# Designing a nanobody against RimM

The target is the 16S rRNA processing protein RimM.

Target sequence: MAIFDDLRALYDNGWDASFDYKGQVCGIFPNSVYDIVVVLGDNKFKVSSFDELISLQIKGKTLLEIMSEVEVQYG

Starting nanobody, numbered sequentially rather than by an antibody scheme: EVQLVESGGGLVQPGGSLRLSCAASGFISFNAALSWVRQAPGKGLEWVATIYGPGGFTDYVDSVKGRFTISRDNAKKSLYLQMNSLRAEDTAVYYCAKLRGYYYDLAYRGQGTLVTVSS

Structure prediction before any mutation:
């Protein structure tokens, strides 16, 4: 719930997030409510809604699962 | 505190090239997304390009794709914009910035560097 609420706030306000996951640099960079860039190591994804953002999966894990395993800097 | 200082602007003929630099001091995370934005005379701010963390992924406004290249040197805490095939429409004050929020709401930006493209 806390990570979900943080992602909602990020999306609603256009704030960035960053974190390291298993040695890879990762981040969430909202450009607009229709264009959110997600970088997960060597992969770049663009999603166009909050529903797509929370549904994004990398090798079977969602952003929520990944972010619950790391310390996230919002900002 | 974060300070951003742009340099490298000048007068150039159409078709010419310039390389802009931005020196950062204070807190700039290696994970930060950093951007160039510009303001043409009498106009609002226009986003130009963004580089997303040390992974090197980039985005550009359509009008500069293929002509401009954003890059960063994390060791020097510097951001660059290589501008090729310059056009009169590229005339603007260029700012490096850390964007926050939507609608080009700048958290930090420098004083800017003027680029004039004219015959």
């Amino acid at each position: 719930m806390a990570i979900f609420d943080d992602l909602r706030a990020l999306y609603d306000n256009g704030w960035d997030a960053s974190f390291d996951y298993k040695g890879q640099v990762c981040g969430i960079f909202p450009n607009s409510v229709y264009d959110i860039v997600v970088v997960l190591g060597d992969n770049k994804f663009k999603v166009s809604s909050f529903d797509e953002l929370i549904s994004l999966q990398i090798k079977g894990k969602t952003l929520l699962e990944i972010m619950s395993e790391v310390e996230v800097q919002y900002g | 505190e974060v300070q951003l200082v742009e340099s490298g602007g000048g007068l150039v003929q159409p078709g010419g090239s310039l390389r802009l630099s931005c020196a950062a001091s204070g807190f700039i995370s290696f994970n930060a997304a950093l951007s160039w934005v510009r303001q043409a005379p009498g106009k609002g701010l226009e986003w130009v390009a963004t580089i997303y963390g040390p992974g090197g992924f980039t985005d550009y406004v359509d009008s500069v794709k293929g002509r401009f290249t954003i890059s960063r040197d994390n060791a020097k805490k510097s951001l660059y914009l290589q501008m090729n095939s310059l056009r009169a429409e590229d005339t603007a004050v260029y700012y490096c910035a850390k964007l926050r929020g939507y609608y080009y709401d700048l958290a930090y930006r420098g004083q800017g560097t003027l680029v004039t493209v004219s015959s």

Every structure and every outcome described here is a computational prediction, not a measurement.

## Step 1

What happens when S29M/F30W puts two larger side chains into the binder's CDR1?

Result: The pair is expected to help, and it becomes the running best. Trp30 rests against target Val25, whereas Phe30 had no lasting contact. Binder Asn31 lets go of that valine and gains a hydrogen bond to target Ser18. Position 29 finds no stable partner before or after, so the larger ring is the likelier contributor, though it is not tested alone.

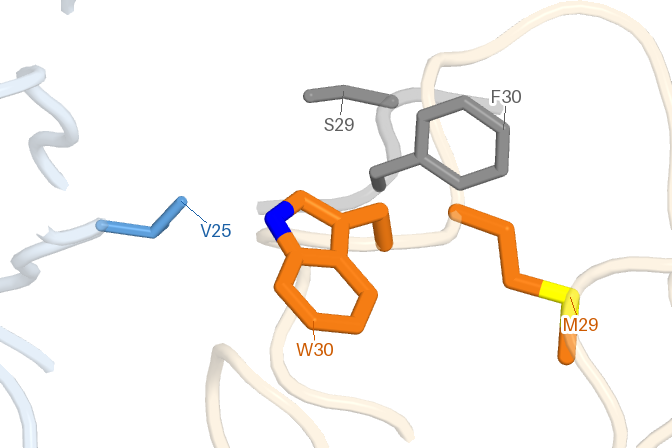
S29M/F30W near target Val25, with old side chains in gray, new ones in orange and target residues in blue. Each close-up shows one of several predicted models, with close polar atoms joined by dashes; some don't hold up in repeat predictions, and the text doesn't count them.

## Step 2

How does the binder respond to T58L/D59W in CDR2 together with Y102Q in CDR3?

Result: These changes are expected to hurt badly, and the variant cannot be placed reliably on the target. In the running best, Asp59 forms salt bridges with target Lys44 and Lys46, and Thr58 makes a backbone hydrogen bond to Lys44. Binder Tyr102 covers a target patch formed by Tyr11, Asn13, Gly14 and Pro30 through Val33. Removing both the charge and the ring probably weakens two anchors at once.

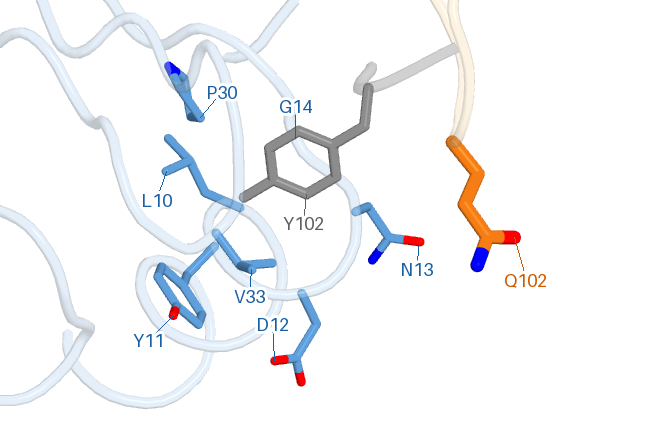
Y102Q overlaid on the earlier pose, near target Tyr11, Asn13, Gly14, Pro30 and Val33.

## Step 3

What if G101F/Y102S moves the aromatic ring one place earlier in CDR3?

Result: The move is expected to hurt and is not kept. Gly101 had a backbone-to-backbone hydrogen bond with target Gly14, and serine is too small to cover the surface that Tyr102 did. With no dependable model of the complex, there is no sign that Phe101 compensates here.

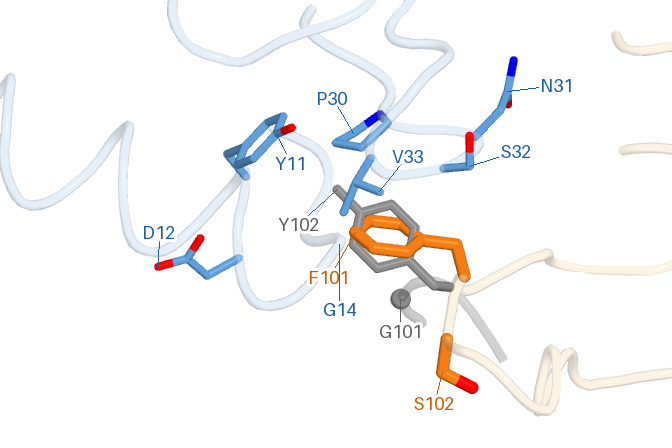
G101F/Y102S beside target Tyr11, Gly14 and Pro30 through Val33.

## Step 4

N31S/Y52F shortens a polar side chain in CDR1 and removes a hydroxyl in CDR2. What follows?

Result: Small as they are, the changes are expected to hurt greatly, leaving the binding mode uncertain. Binder Asn31 had hydrogen-bonded to target Ser18, while Tyr52 lay against target Phe29 and Val37 and bonded to the target's own Asn31. Phenylalanine keeps the ring but offers no side-chain hydrogen bond. One or both polar contacts may therefore matter.

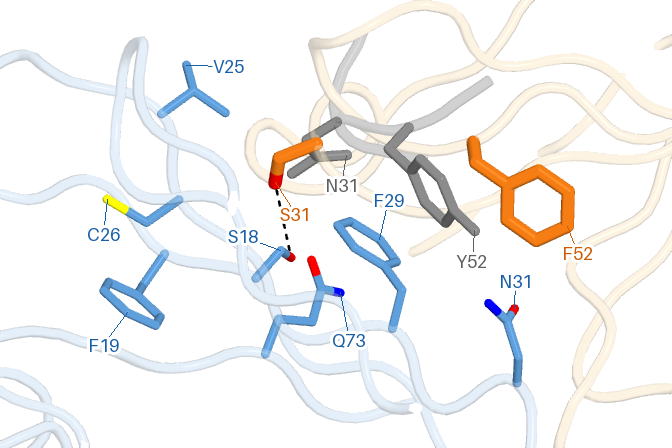
N31S/Y52F with target Ser18, Val25, Phe29 and Asn31.

## Step 5

What does added bulk in CDR1 and CDR2 do in A33V/G53I/F57Y?

Result: It is expected to hurt severely, and no convincing complex emerges. Binder Ala33 sat against target Phe29, which Gly53 just grazed, so branched side chains may crowd that spot. Phe57 lay along target Val39, Asp42, Asn43 and Lys44, where an extra hydroxyl could also disturb the fit.

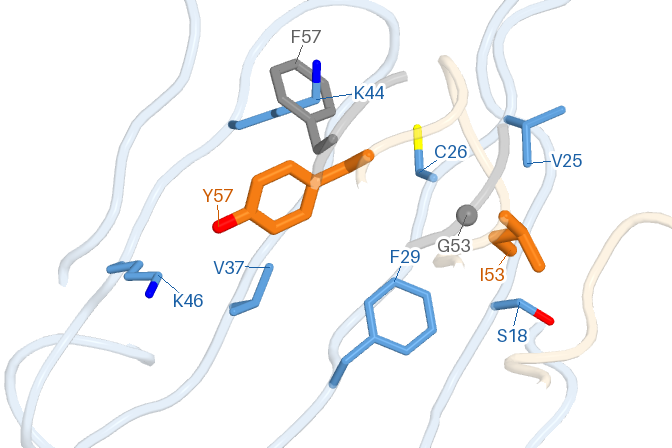
G53I/F57Y among target Val25, Phe29, Val37, Lys44 and Lys46.

## Step 6

How does the design fare when F57Q/Y102I exchanges two rings for an amide and a branched hydrocarbon?

Result: The exchange is expected to hurt, and the binder's placement becomes unclear. Phe57 covered the target surface around Val39, and Tyr102 the patch around Gly14. Neither replacement has a broad, flat face, which may be what those surfaces favor.

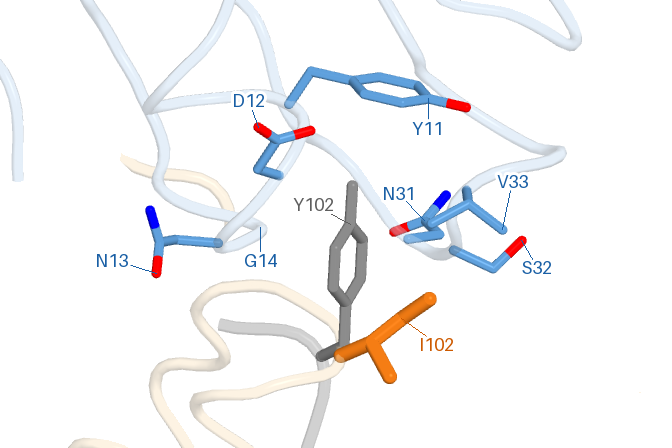
Y102I overlaid on the earlier pose, beside target Tyr11 through Gly14 and Asn31 through Val33.

## Step 7

T58N/G101V alters two binder residues that make backbone hydrogen bonds. What is the effect?

Result: This pair is expected to hurt a great deal, with no reliable pose to inspect. The earlier partners were target Lys44 for Thr58 and Gly14 for Gly101. Valine restricts backbone shape far more than glycine and could distort CDR3 next to Tyr102, although Asn58 may share the blame.

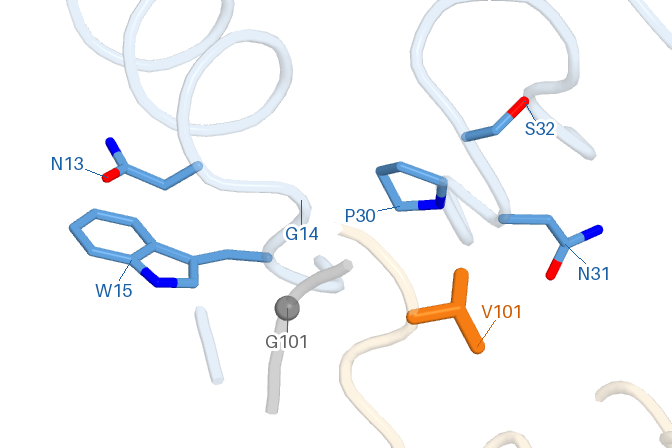
G101V overlaid on the earlier pose, near target Asn13, Gly14, Trp15 and Pro30.

## Step 8

What comes of modestly enlarging two CDR1 neighbors with N31H/A32V?

Result: Little difference is expected, so the design from step 1 remains the running best. His31 loses the hydrogen bond to target Ser18 and only brushes Ser18, Val25, Phe29 and Gln73. Val32, like alanine, scarcely reaches target Phe29. The Ser18 bond thus looks dispensable here, which casts suspicion on Y52F in step 4.

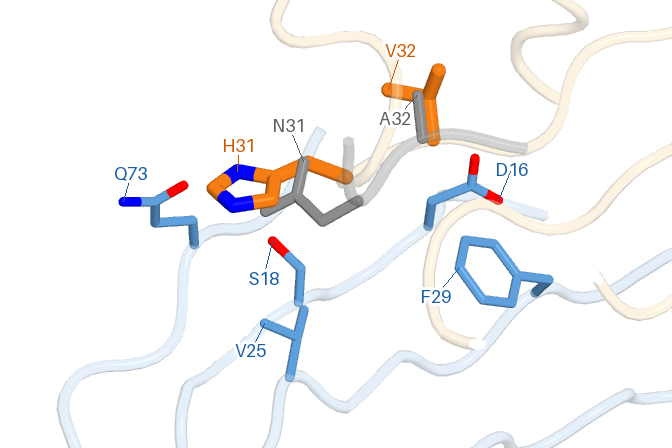
N31H/A32V with target Asp16, Ser18, Val25, Phe29 and Gln73.

## Step 9

What happens with A32I/G101F/Y102S, which combines a CDR1 isoleucine with the changes of step 3?

Result: Together they are expected to help, giving a new running best. The binder shifts, and Ile32 meets target Asp16. Phe101 settles on target Tyr11 through Gly14 and Val33, taking over much of Tyr102's patch, while Ser102 has no consistent partner. Met29 now reaches target Asp16, Ser18 and Gln73, though Trp30 leaves Val25 and binder Asn31 stops packing against Ser18.

Only A32I separates this variant from step 3, so it accounts for the reversal, perhaps by favoring a pose that suits Phe101. A change's value can depend on another loop.

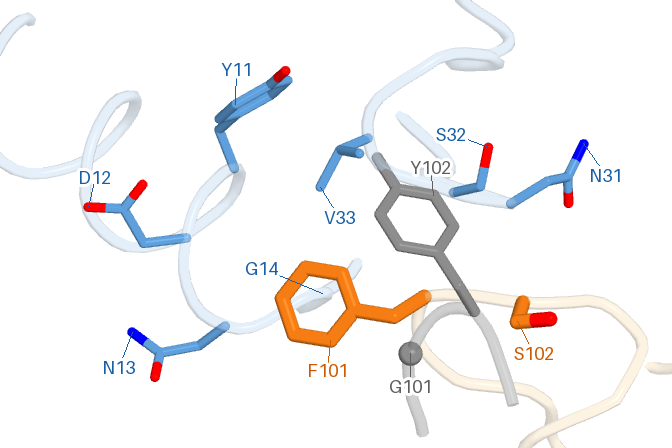
G101F/Y102S near target Tyr11 through Gly14 and Val33, with the old binder overlaid on the new pose.

## Step 10

What does swapping one hydrophobic side chain for another do at two CDR3 positions, L99F/L106I?

Result: The swaps are expected neither to help nor to hurt, and they are set aside. Neither position holds a contact with the target before or after. Binder Asn31 regains its packing against target Ser18, without evident benefit.

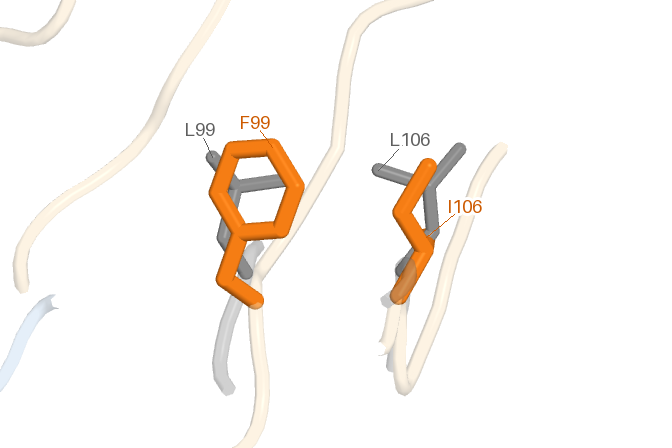
L99F/L106I, with no target residue close enough to be drawn.

## Step 11

And what of T58A/L99F/A107L, which trims a side chain in CDR2 and enlarges two in CDR3?

Result: This set is expected to help and is carried forward. Ala58 loses the backbone hydrogen bond to target Lys44, and neither Phe99 nor Leu107 engages the target steadily. Elsewhere, binder Arg100 gains packing against target Gly14 and Trp15, while Phe101 leaves Tyr11. The benefit may come indirectly from a resettled CDR3, but no single change can claim it.

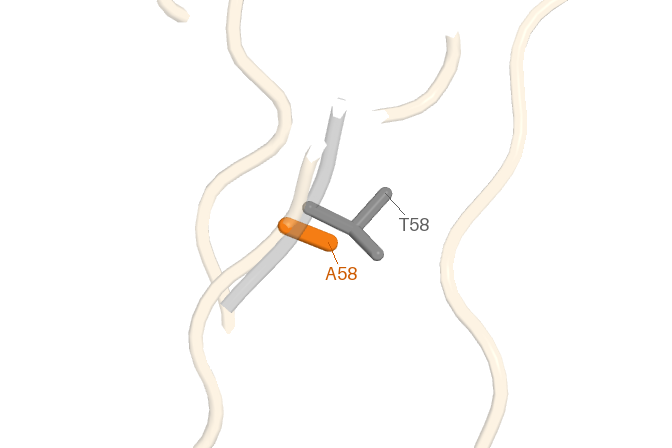
T58A, with no target residue near enough to appear.

## Step 12

How does the binder take I28T/Y104G, which reduces hydrophobic bulk in CDR1 and CDR3?

Result: The running best changes again, as the pair is expected to help. Neither position has a persistent contact with the target in either design, so the contacts do not explain the gain.

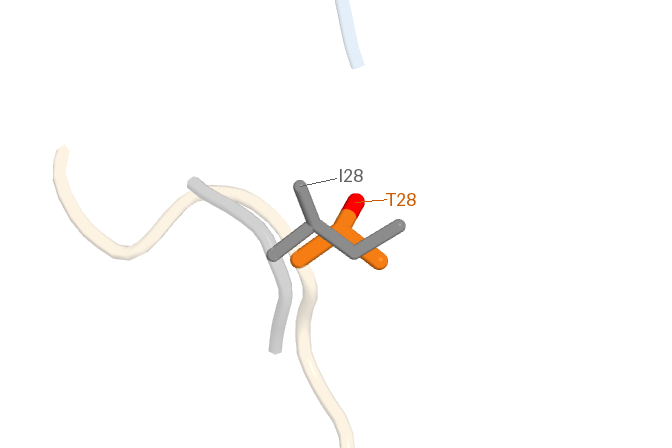
I28T, with no target residue within drawing range.

## Step 13

What if M29N/F101G/S102F makes position 29 polar and returns the CDR3 ring to position 102?

Result: This is expected to hurt substantially. In the running best, Met29 stretches across target Asp16, Ala17, Ser18, Gln73 and Tyr74, a strand surface that the shorter Asn29 merely skims. Phe101 covers target Asp12 through Gly14 and Pro30 through Val33. Gly101 instead makes backbone hydrogen bonds to Gly14 and Ser32, and Phe102 reaches only Val33.

Hydrogen bonds from binder Asn31 to target Ser18 and from Arg100 to the backbone of target Gly75 also disappear. The new backbone bonds apparently cannot repay these losses.

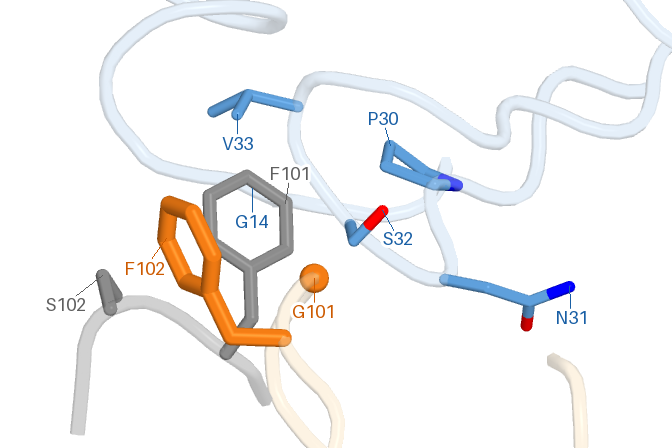
F101G/S102F near target Gly14 and Pro30 through Val33, with the old binder overlaid on the new pose.

## Step 14

I32Y/Y52W/F101Y places a larger, aromatic side chain in each CDR. How does that turn out?

Result: The trio is expected to hurt heavily, and it yields no trustworthy pose. All three original residues touched the target: Ile32 at Asp16, Tyr52 at Phe29, Asn31 and Val37, and Phe101 around Gly14. Crowding is plausible, but its source cannot be singled out.

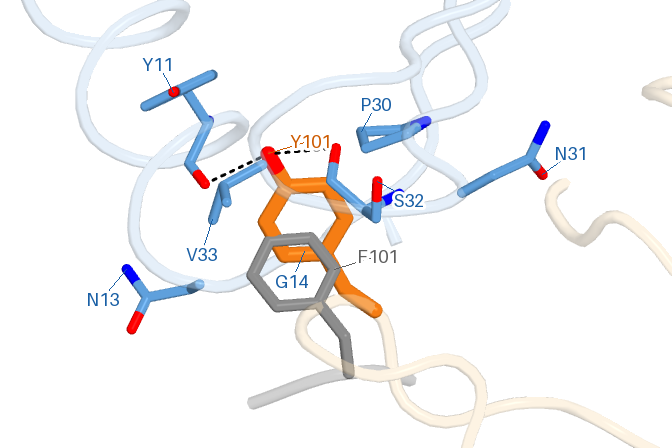
F101Y beside target Tyr11, Asn13, Gly14 and Pro30 through Val33.

## Step 15

What does I32Y/S102T do, adding a ring in CDR1 and a methyl group in CDR3?

Result: It is expected to hurt sharply. Thr102 behaves like Ser102, touching target Asn13 and hydrogen-bonding to its backbone. Tyr32 still meets target Asp16 and adds Gly75, and binder Asn31 gains a bond to target Gln73. However, Met29 loses its hold on target Asp16, Ser18 and Gln73. The likeliest reading is that tyrosine dislodges methionine, costing more than its own contacts provide.

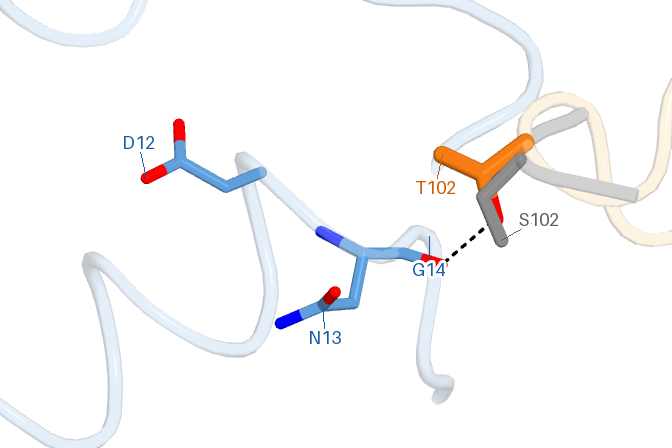
S102T next to target Asp12, Asn13 and Gly14.

## Step 16

How does F57E/R100L/F101Y fare, with an added acid, one less positive charge and a new hydroxyl?

Result: On balance it is expected to hurt. Glu57 keeps target Val39 and Lys44 but loses Asp42 and Asn43, possibly because the aspartate repels it. Leu100 retains target Gly14 but lacks arginine's contact with Trp15 and its bond to the Gly75 backbone. Tyr101 preserves most of the ring's packing and bonds to the backbone of target Tyr11, so the other two changes look more costly.

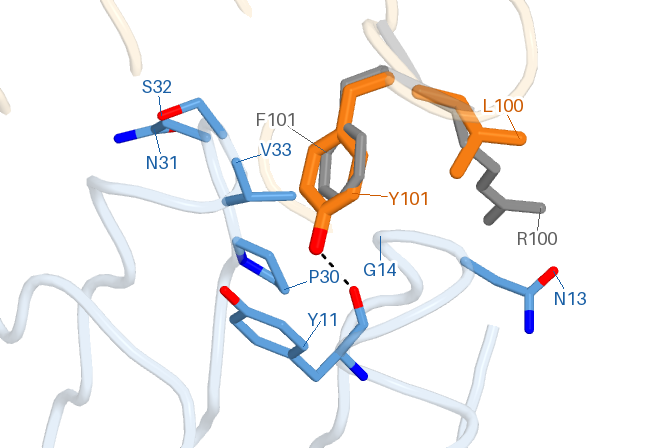
R100L/F101Y with target Tyr11, Asn13, Gly14 and Pro30 through Val33.

## Step 17

What happens when A58T/F99L/F101G restores three residues of the starting binder?

Result: The reversions are expected to hurt by a wide margin. Thr58 recovers its backbone bond to target Lys44, and position 99 gives up only a faint touch on target Asn31. Gly101 bonds to the backbone of target Ser32, but the ring's broad packing is gone. Arg100 also loses target Trp15 and Gly75, and Ser102 its bond to Asn13. This suggests that Phe101 both covers the target and positions its neighbors.

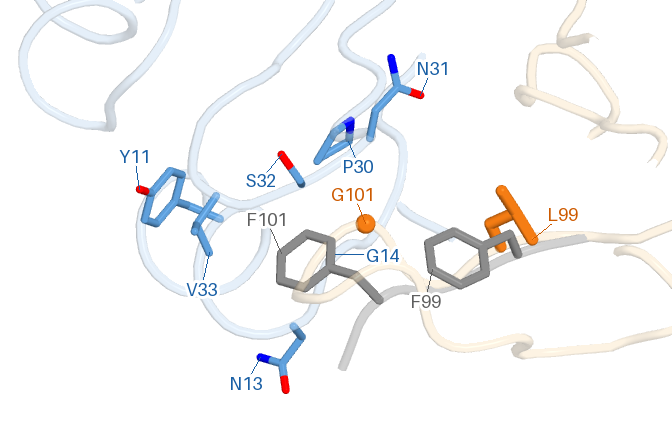
F99L/F101G near target Tyr11, Asn13, Gly14 and Pro30 through Val33.

## Step 18

What is the effect of F57Y/S102R, a hydroxyl in CDR2 and a long, charged side chain in CDR3?

Result: The two are expected to hurt and are dropped. Tyr57 keeps target Lys44 and picks up Val37, but abandons Val39, Asp42 and Asn43. Arg102 still touches target Asn13 but lacks serine's hydrogen bond to its backbone. Either loss could explain the decline.

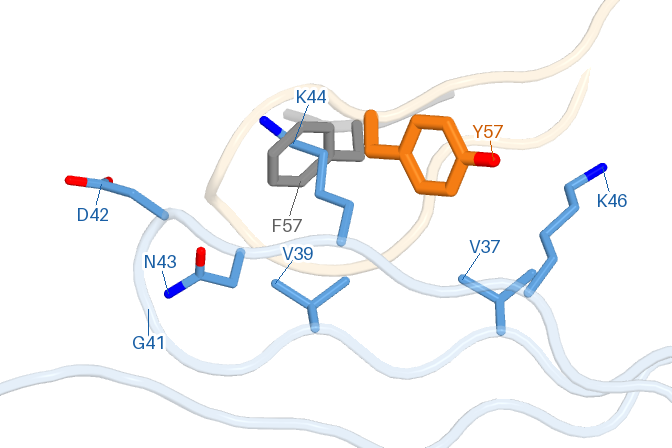
F57Y among target Val37, Val39, Asp42, Asn43 and Lys44.

## The overall best design

The best design is the one from step 12, carrying I28T/S29M/F30W/A32I/T58A/L99F/G101F/Y102S/Y104G/A107L. It is predicted to be a far better binder than the start, although its modelled interface is only moderately certain.

Final sequence: EVQLVESGGGLVQPGGSLRLSCAASGFTMWNIALSWVRQAPGKGLEWVATIYGPGGFADYVDSVKGRFTISRDNAKKSLYLQMNSLRAEDTAVYYCAKFRFSYGDLLYRGQGTLVTVSS

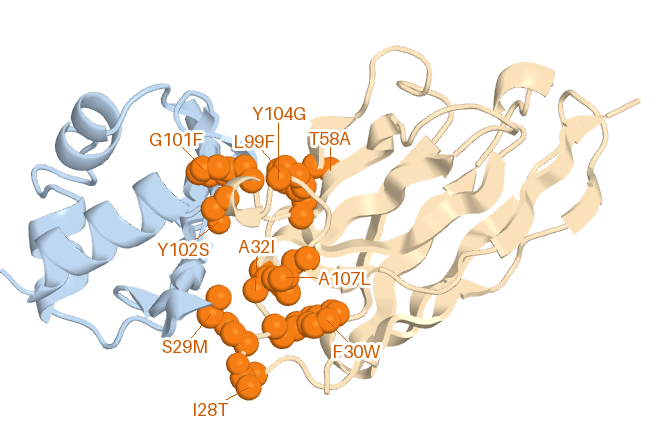
The whole final complex, with the target in pale blue, the binder in pale orange and side chains that differ from the start as orange spheres.

## What this target wants from a binder

The predictions favor an aromatic ring from CDR3 on the target patch around Asn13, Gly14 and Pro30 through Val33. Tyr102 supplies it at first; in the best design Phe101 does, supported by Ile32. Beside the ring, Arg100 and a small hydroxyl-bearing residue at 102 hydrogen-bond to the target backbone at Gly75 and Asn13, while Lys98 pairs with target Asp16.

In CDR1, they favor nonaromatic, hydrophobic side chains at the main packing positions: a long Met29 across target Asp16, Ser18 and Gln73, Ile32 against Asp16, and a small Ala33 against Phe29. In CDR2, they favor keeping Tyr52 for packing on target Phe29 and Val37 and bonding to Asn31, Phe57 for the surface around Val39, and an acidic Asp59 opposite Lys44 and Lys46.

They disfavor leaving both 101 and 102 without a ring, placing tyrosine at 32, enlarging 33 and 53, and replacing Tyr52 or Phe57. Because these changes came in groups, each warning is an inference. Positions with little or no target contact also deserve attention, since changes there are sometimes expected to help.